Client: The site on this phosphate ABC transporter substrate-binding protein, from a Gammaproteobacteria bacterium, mixes greasy side chains with acidic ones. How can a nanobody cover the former without stranding the latter away from water?

The target sequence: MQAIATEFAVIVHPKNTSTFTAAKISRMFLSKIKSFDNGSPVEFYSYDFDTDIRQAFEAKILKKTPQELKSYWTKLVFTGKGSPPHTIGTDAEVLYQISKNPNGIGYIPIELVTPEVKVVYTY

The starting nanobody: QVQLVESGGGLVQPGGSLRLSCAASGSISSMLSVGWYRQAPGEQRESVASMYRSGRIDYADSVKGRFTISRDNAKNTVALQMNSLKPEDTAVYYCHAVELINLELVEYWGQGTQVTVSS

Structure prediction before any mutation:
Amino acid sequence: MQAIATEFAVIVHPKNTSTFTAAKISRMFLSKIKSFDNGSPVEFYSYDFDTDIRQAFEAKILKKTPQELKSYWTKLVFTGKGSPPHTIGTDAEVLYQISKNPNGIGYIPIELVTPEVKVVYTY
Amino acid sequence: QVQLVESGGGLVQPGGSLRLSCAASGSISSMLSVGWYRQAPGEQRESVASMYRSGRIDYADSVKGRFTISRDNAKNTVALQMNSLKPEDTAVYYCHAVELINLELVEYWGQGTQVTVSS
């Protein structure tokens, strides 16, 4: 039996000791969980709209279409209940921001992971 | 555990070529990346060339256009073709591989092979 290879990693700062599941990650990126286990605020990062990597994350982890997410964020922002992710244009910038922000969570292609970040989930 | 063994280093004149080879004791096809680093005396180890599982290849700016990385998954080897060599390419060259095991990065390093470019 051949396992399906994982292509992506969810990453946090190396000092983040929280535990993670796919469901918890999904809720963090939907602004439904606003704090890590230690009470620190969640700062979630994503790629630009219409990138393949963002669409893969949204389909596999959030289990939502781009249209569903556009509607979701429009409502959440309008009602003052949350903000959409910080957007980043490159893999290198994702690594940099996560490596420097103890409160950050993001995702990248698994092959680009470096020791300056901590992997908490692969998909 | 994977062991990496380099070969192909030596002394060459400026403008010359060398081909480095790295033999792995296990499969390299599932590694996240394989590649080459180098270290000159008194300097920090620096990346020269990396080949990722996706097929993406990165080169250091200083070697772009002169060096070519390749791999042979059937033979579990990684090669570095070095053309138009310059004295500043003088260094110990290390084979490097990375895999992810239980959410932790595991790095493998070879012992290194000396490349010396001198007239």

Consultant: It needs nonpolar surface in some places and hydrogen-bonding partners in others. Every structure and binding effect here is computed, not measured. Numbering is sequential along each chain, with no antibody scheme.

Initially, the binder's CDR2 hydrogen-bonds to the target's Glu111 and Thr6. Leu32 in CDR1 rests against target Ile110 and Glu111, while CDR3 leucines cover Ile110, Val113 to Pro115, Val119 and Val120. Each variant is compared with the parent, the best design up to that point.

Client: Would the binder be predicted to bind better or worse after E107Y?

Consultant: Worse. Glu107 in CDR3 only grazes the target's Pro115. An aromatic ring can stack on proline, but this variant has no reliable pose, and so faint a contact doesn't explain the loss.

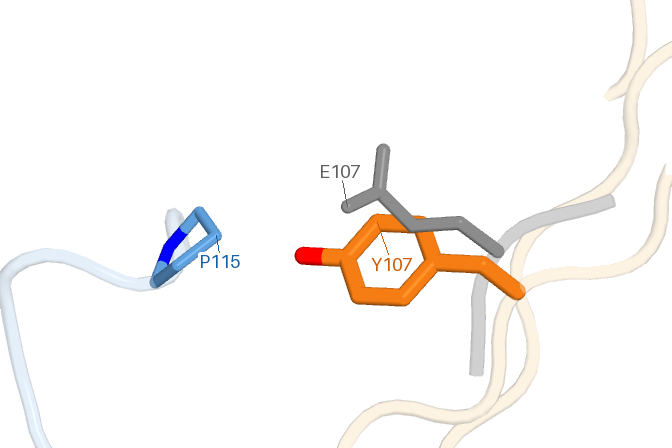
E107Y beside target Pro115, with the old side chain gray, the new one orange and the target blue. These views use one predicted model apiece and draw its polar contacts as dashes; the text counts only contacts that most of the models share.

Client: With R56F, is the binder expected to become less sticky toward the target?

Consultant: Yes, much less, with no dependable placement. Arg56 in CDR2 brushes target Glu111 and Leu112. Its positive charge may suit that acidic neighborhood, which phenylalanine cannot complement.

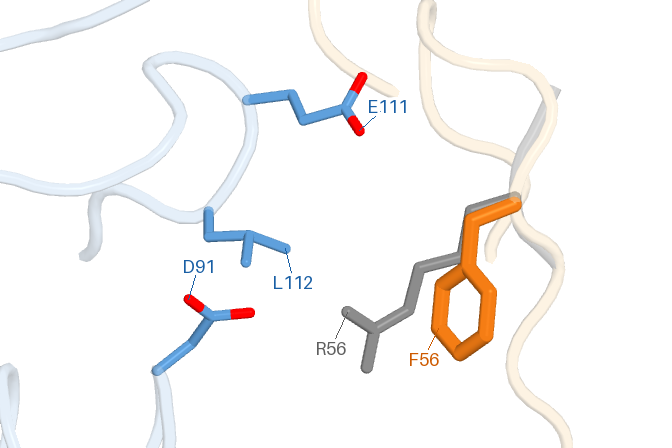
R56F overlaid on the parent's pose, with target Asp91, Glu111 and Leu112.

Client: Should S54G be avoided?

Consultant: Yes, predicted binding drops. The binder's Ser54 hydrogen-bonds to target Glu111 through both backbone and side chain. Glycine removes the hydroxyl and may loosen CDR2, which could be why the pose becomes uncertain.

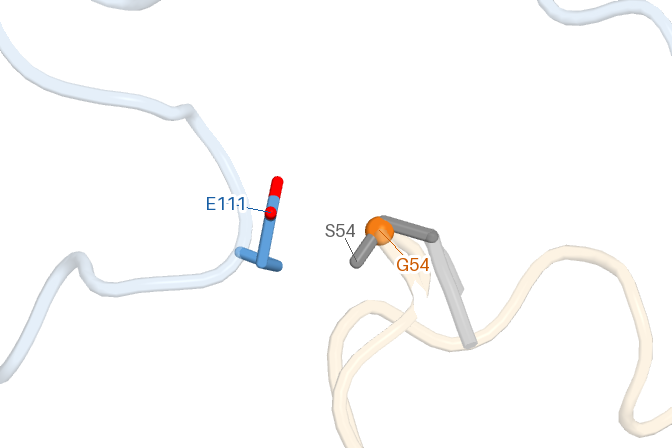
S54G beside target Glu111.

Client: Which direction does predicted binding move with L105R?

Consultant: Nowhere; it stays about flat. Leu105 in CDR3 lies against target Val113, Thr114 and Pro115. Arginine keeps the last two, perhaps through its hydrocarbon stem, so leucine seems dispensable. The parent stays.

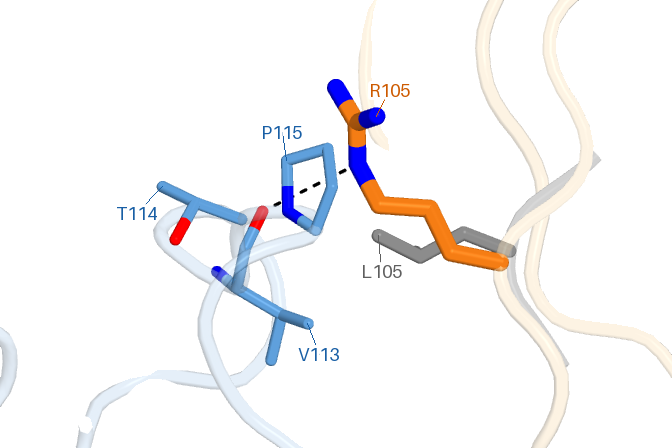
L105R with target Val113, Thr114 and Pro115.

Client: Would Y52E+L103F+L105F bind better or worse in the model?

Consultant: Far worse, without a credible pose. The binder's Tyr52 leans on target Glu111 and Leu112, so glutamate there might be repelled. The phenylalanines could also crowd Val120 and the Val113 to Pro115 loop. No single swap can be blamed.

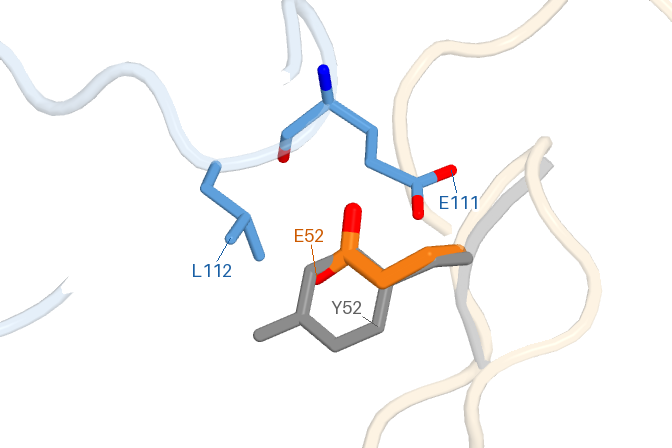
Y52E overlaid on the parent's pose, with target Glu111 and Leu112.

Client: Does V106I make the binder less sticky in the prediction?

Consultant: No, stickier, and this variant becomes the parent. Neither valine nor isoleucine at this CDR3 position steadily touches the target, so contacts don't explain it. The extra carbon might help support the loop.

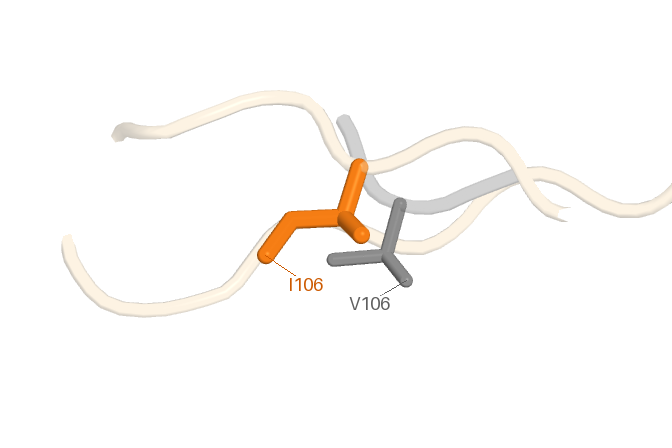
V106I, with no target residue near enough to draw.

Client: Should L32W+Y52H+E107M be avoided?

Consultant: Yes, computed binding falls sharply, and no clear pose emerges. Tryptophan may be too bulky where the binder's Leu32 meets target Ile110 and Glu111. Histidine shrinks the ring at 52, and methionine replaces Glu107, which now rests on target Pro115. Their effects can't be separated here.

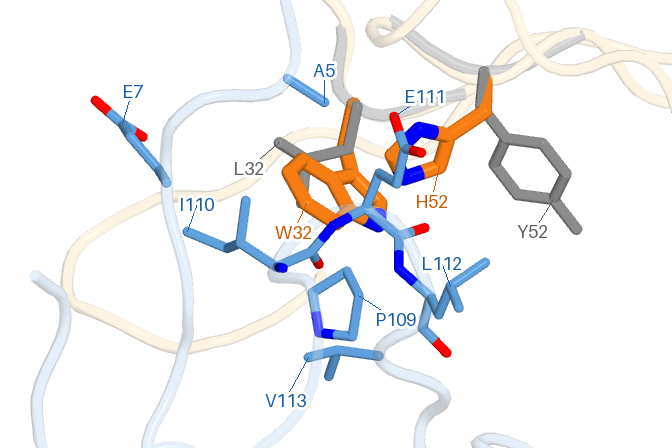
L32W and Y52H overlaid on the parent's pose, with target residues including Ile110, Glu111, Leu112 and Val113.

Client: Which way does predicted binding go with L32Q+Y52R+L103K?

Consultant: Steeply downward, leaving the placement unresolved. The binder's Leu32, Tyr52 and Leu103 cover target Ile110, Leu112 and Val120, respectively. Polar or charged replacements probably shield those greasy side chains poorly.

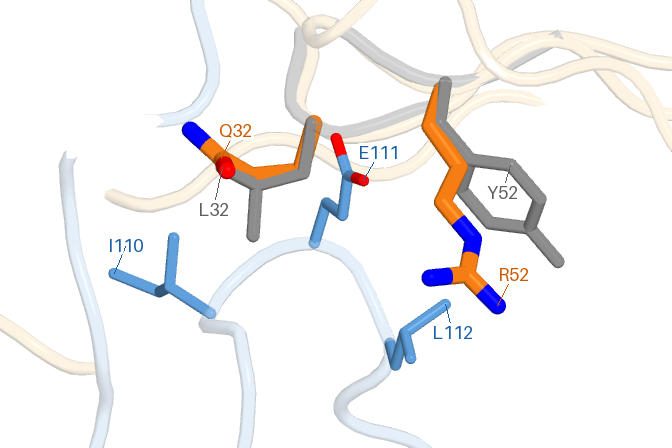
Y52R and L32Q overlaid on the parent's pose, with target Ile110, Glu111 and Leu112.

Client: Is binding expected to be better or worse after Y52L+R53L+G55A?

Consultant: Far worse, with no convincing pose. CDR2 loses the Tyr52 ring and the charge of Arg53, whose backbone hydrogen-bonds to target Glu111. Gly55, which skims target Gln2, gains a methyl group. Together these may disturb the loop's shape.

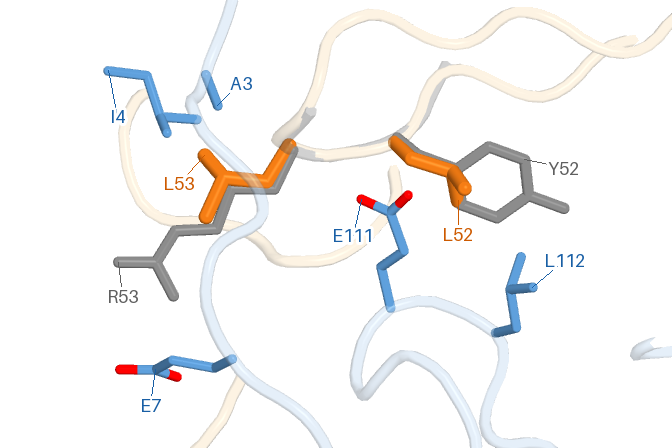
R53L and Y52L overlaid on the parent's pose, with target residues including Glu7, Glu111 and Leu112.

Client: With E107G, does the modelled binder become less sticky?

Consultant: Yes, and its pose is no longer trustworthy. Glycine leaves no side chain to rest on target Pro115 and may make CDR3 floppier.

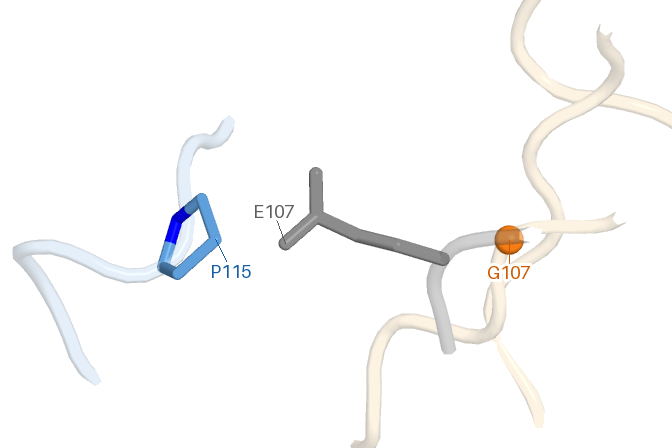
E107G beside target Pro115.

Client: Should R53M+S54M+L100W be avoided?

Consultant: Yes, predicted binding drops heavily, and no firm pose remains. The methionines remove a positive charge and a hydroxyl near target Glu111. Tryptophan may also overfill the space where the binder's Leu100 meets target Ile110 and Val119. Any of these could contribute.

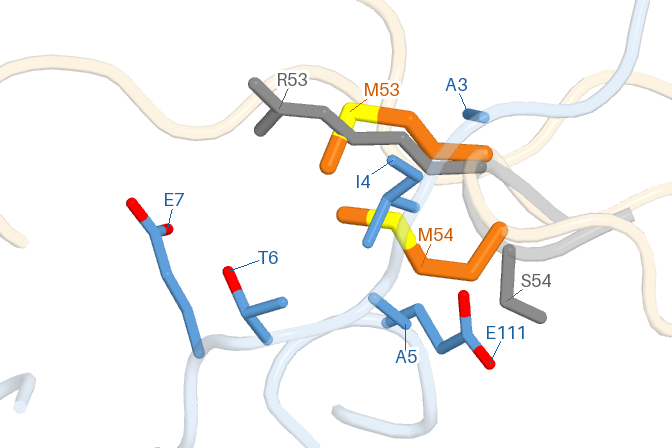
S54M and R53M overlaid on the parent's pose, with target residues including Thr6, Glu7 and Glu111.

Client: Which direction does predicted binding take with E107Y, now that the parent carries V106I?

Consultant: Downward. Tyrosine touches target Pro115 as glutamate does, but the binder's Leu100 loses Val119 and its Leu105 loses Pro115. The ring seems to keep its own contact at its neighbors' expense.

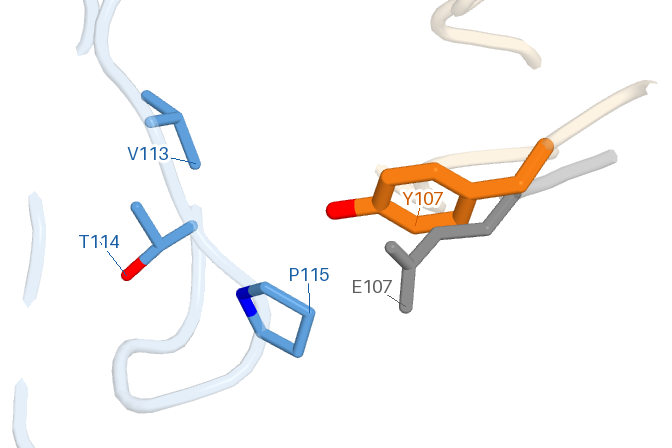
E107Y with target Val113, Thr114 and Pro115.

Client: Would L105S be predicted to bind better or worse?

Consultant: Better, and it joins V106I in the parent. Serine keeps target Pro115 but gives up Val113 and Thr114. Meanwhile, the binder's Leu32 gains Val113 and its Leu103 gains Val119. A smaller side chain may let those leucines settle closer.

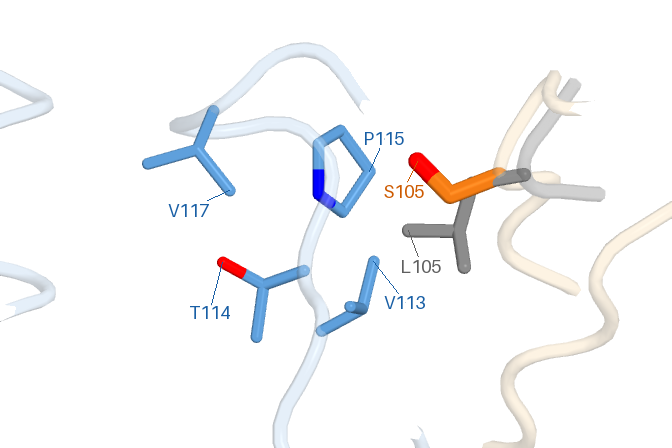
L105S with target Val113, Thr114, Pro115 and Val117.

Client: Is L100R expected to make the binder less sticky?

Consultant: Yes, far less. Leucine covers target Ile110 and Val119, whereas the arginine variant adopts a different pose. There, Arg100 forms a salt bridge with target Asp37, hydrogen-bonds to the Ser35 backbone and touches Ile33, but sits near the like charge of Lys24. The original greasy patch probably accommodates a charge poorly.

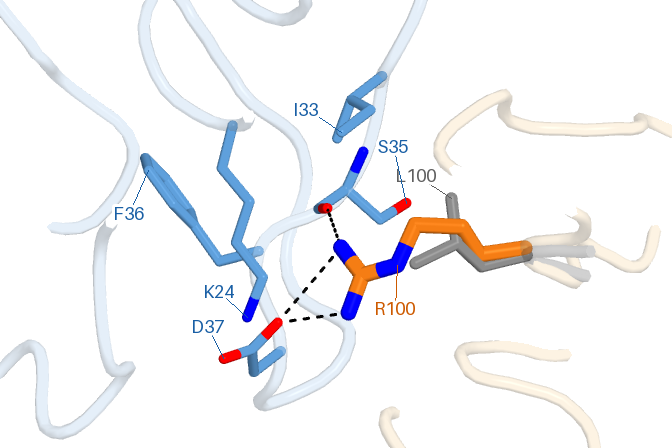
L100R with the parent overlaid on the variant's pose, showing target Lys24, Ile33, Ser35, Phe36 and Asp37.

Client: Should V34T+D58E+S105A be avoided?

Consultant: No, it boosts predicted binding, and all three swaps enter the parent. Alanine stays small while adding target Thr114 to the Pro115 contact, and the binder's Arg56 now rests on Leu112. Positions 34 in CDR1 and 58 in CDR2 make no steady target contact before or after. They could act indirectly, so the credit is shared.

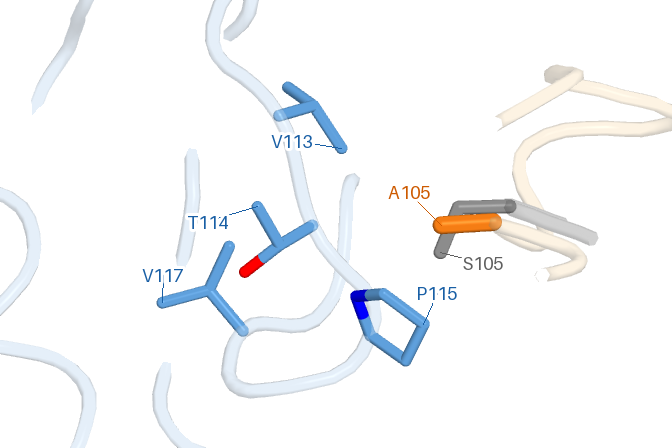
S105A with target Val113, Thr114, Pro115 and Val117.

Client: Where does computed binding move with Y52H alone?

Consultant: Far downward. Histidine still touches target Glu111 and Leu112, and even adds a hydrogen bond to the Glu111 backbone, so the contacts don't account for it. Tyrosine's larger, less polar ring may cover this surface better.

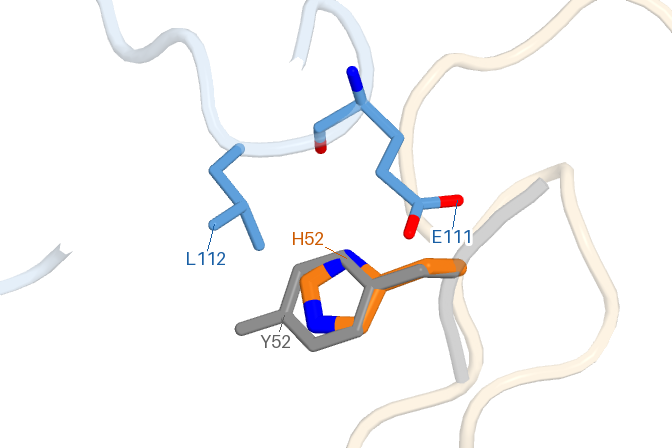
Y52H with target Glu111 and Leu112.

Client: Would S33T+S54E+L103F bind better or worse, as modelled?

Consultant: Far worse, and it can't be placed reliably. The binder's Ser33 lies at the fringe of target Glu111, where threonine adds bulk. Glutamate at 54 replaces a donor to Glu111 with a like charge, and phenylalanine may fit Val119 and Val120 less well than leucine. The repulsion is plausible but untested alone.

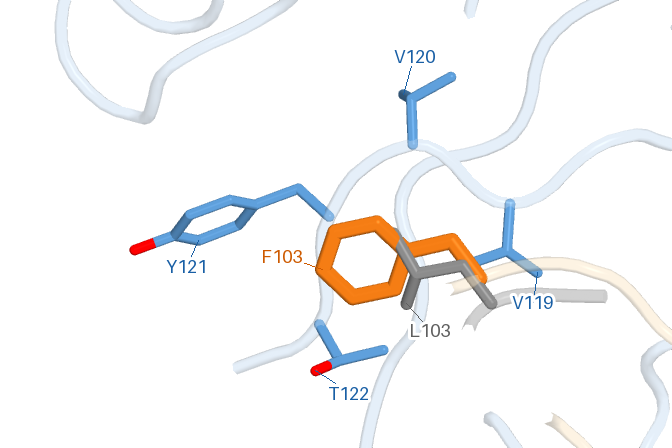
L103F with target Val119, Val120, Tyr121 and Thr122.

Client: Which design comes out best, then?

Consultant: The one carrying V34T+D58E+L105A+V106I relative to the start. It is predicted to bind far better, with moderate confidence in the interface.

Its sequence: QVQLVESGGGLVQPGGSLRLSCAASGSISSMLSTGWYRQAPGEQRESVASMYRSGRIEYADSVKGRFTISRDNAKNTVALQMNSLKPEDTAVYYCHAVELINLEAIEYWGQGTQVTVSS

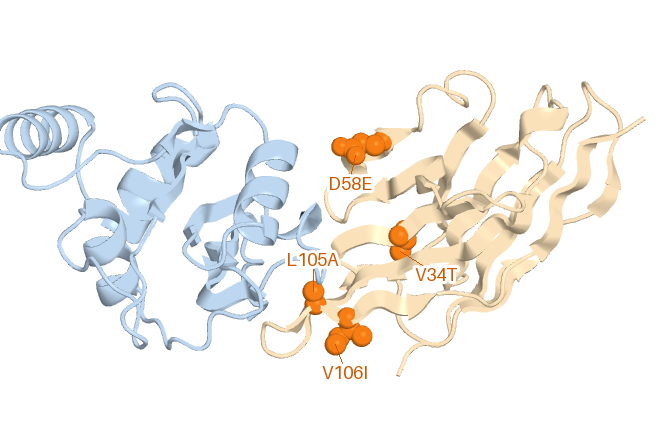
The final complex, with the target pale blue, the binder pale orange and the changed side chains as orange spheres.

Client: What does this target want from a binder?

Consultant: The predictions favor polar partners for its acids. The binder's Ser54 and the Arg53 backbone hydrogen-bond to target Glu111, and Arg56 forms a salt bridge with Asp91 in the final design. Beside them, Tyr52 supplies a broad ring over Glu111 and Leu112.

Leucines cover the greasy parts: the binder's Leu32 on target Ile110 and Val113, Leu100 on Ile110, and Leu103 on Val119 and Val120. The evidence for 32 and 103 is weaker, since they change only in combinations. Near target Pro115, the predictions favor serine or alanine at binder position 105, isoleucine at 106 and glutamate at 107.

They disfavor losing the hydroxyl at 54, phenylalanine at 56, histidine at 52, arginine at 100, and tyrosine or glycine at 107. A new hydrogen bond or salt bridge does not by itself improve predicted binding if the surrounding fit suffers.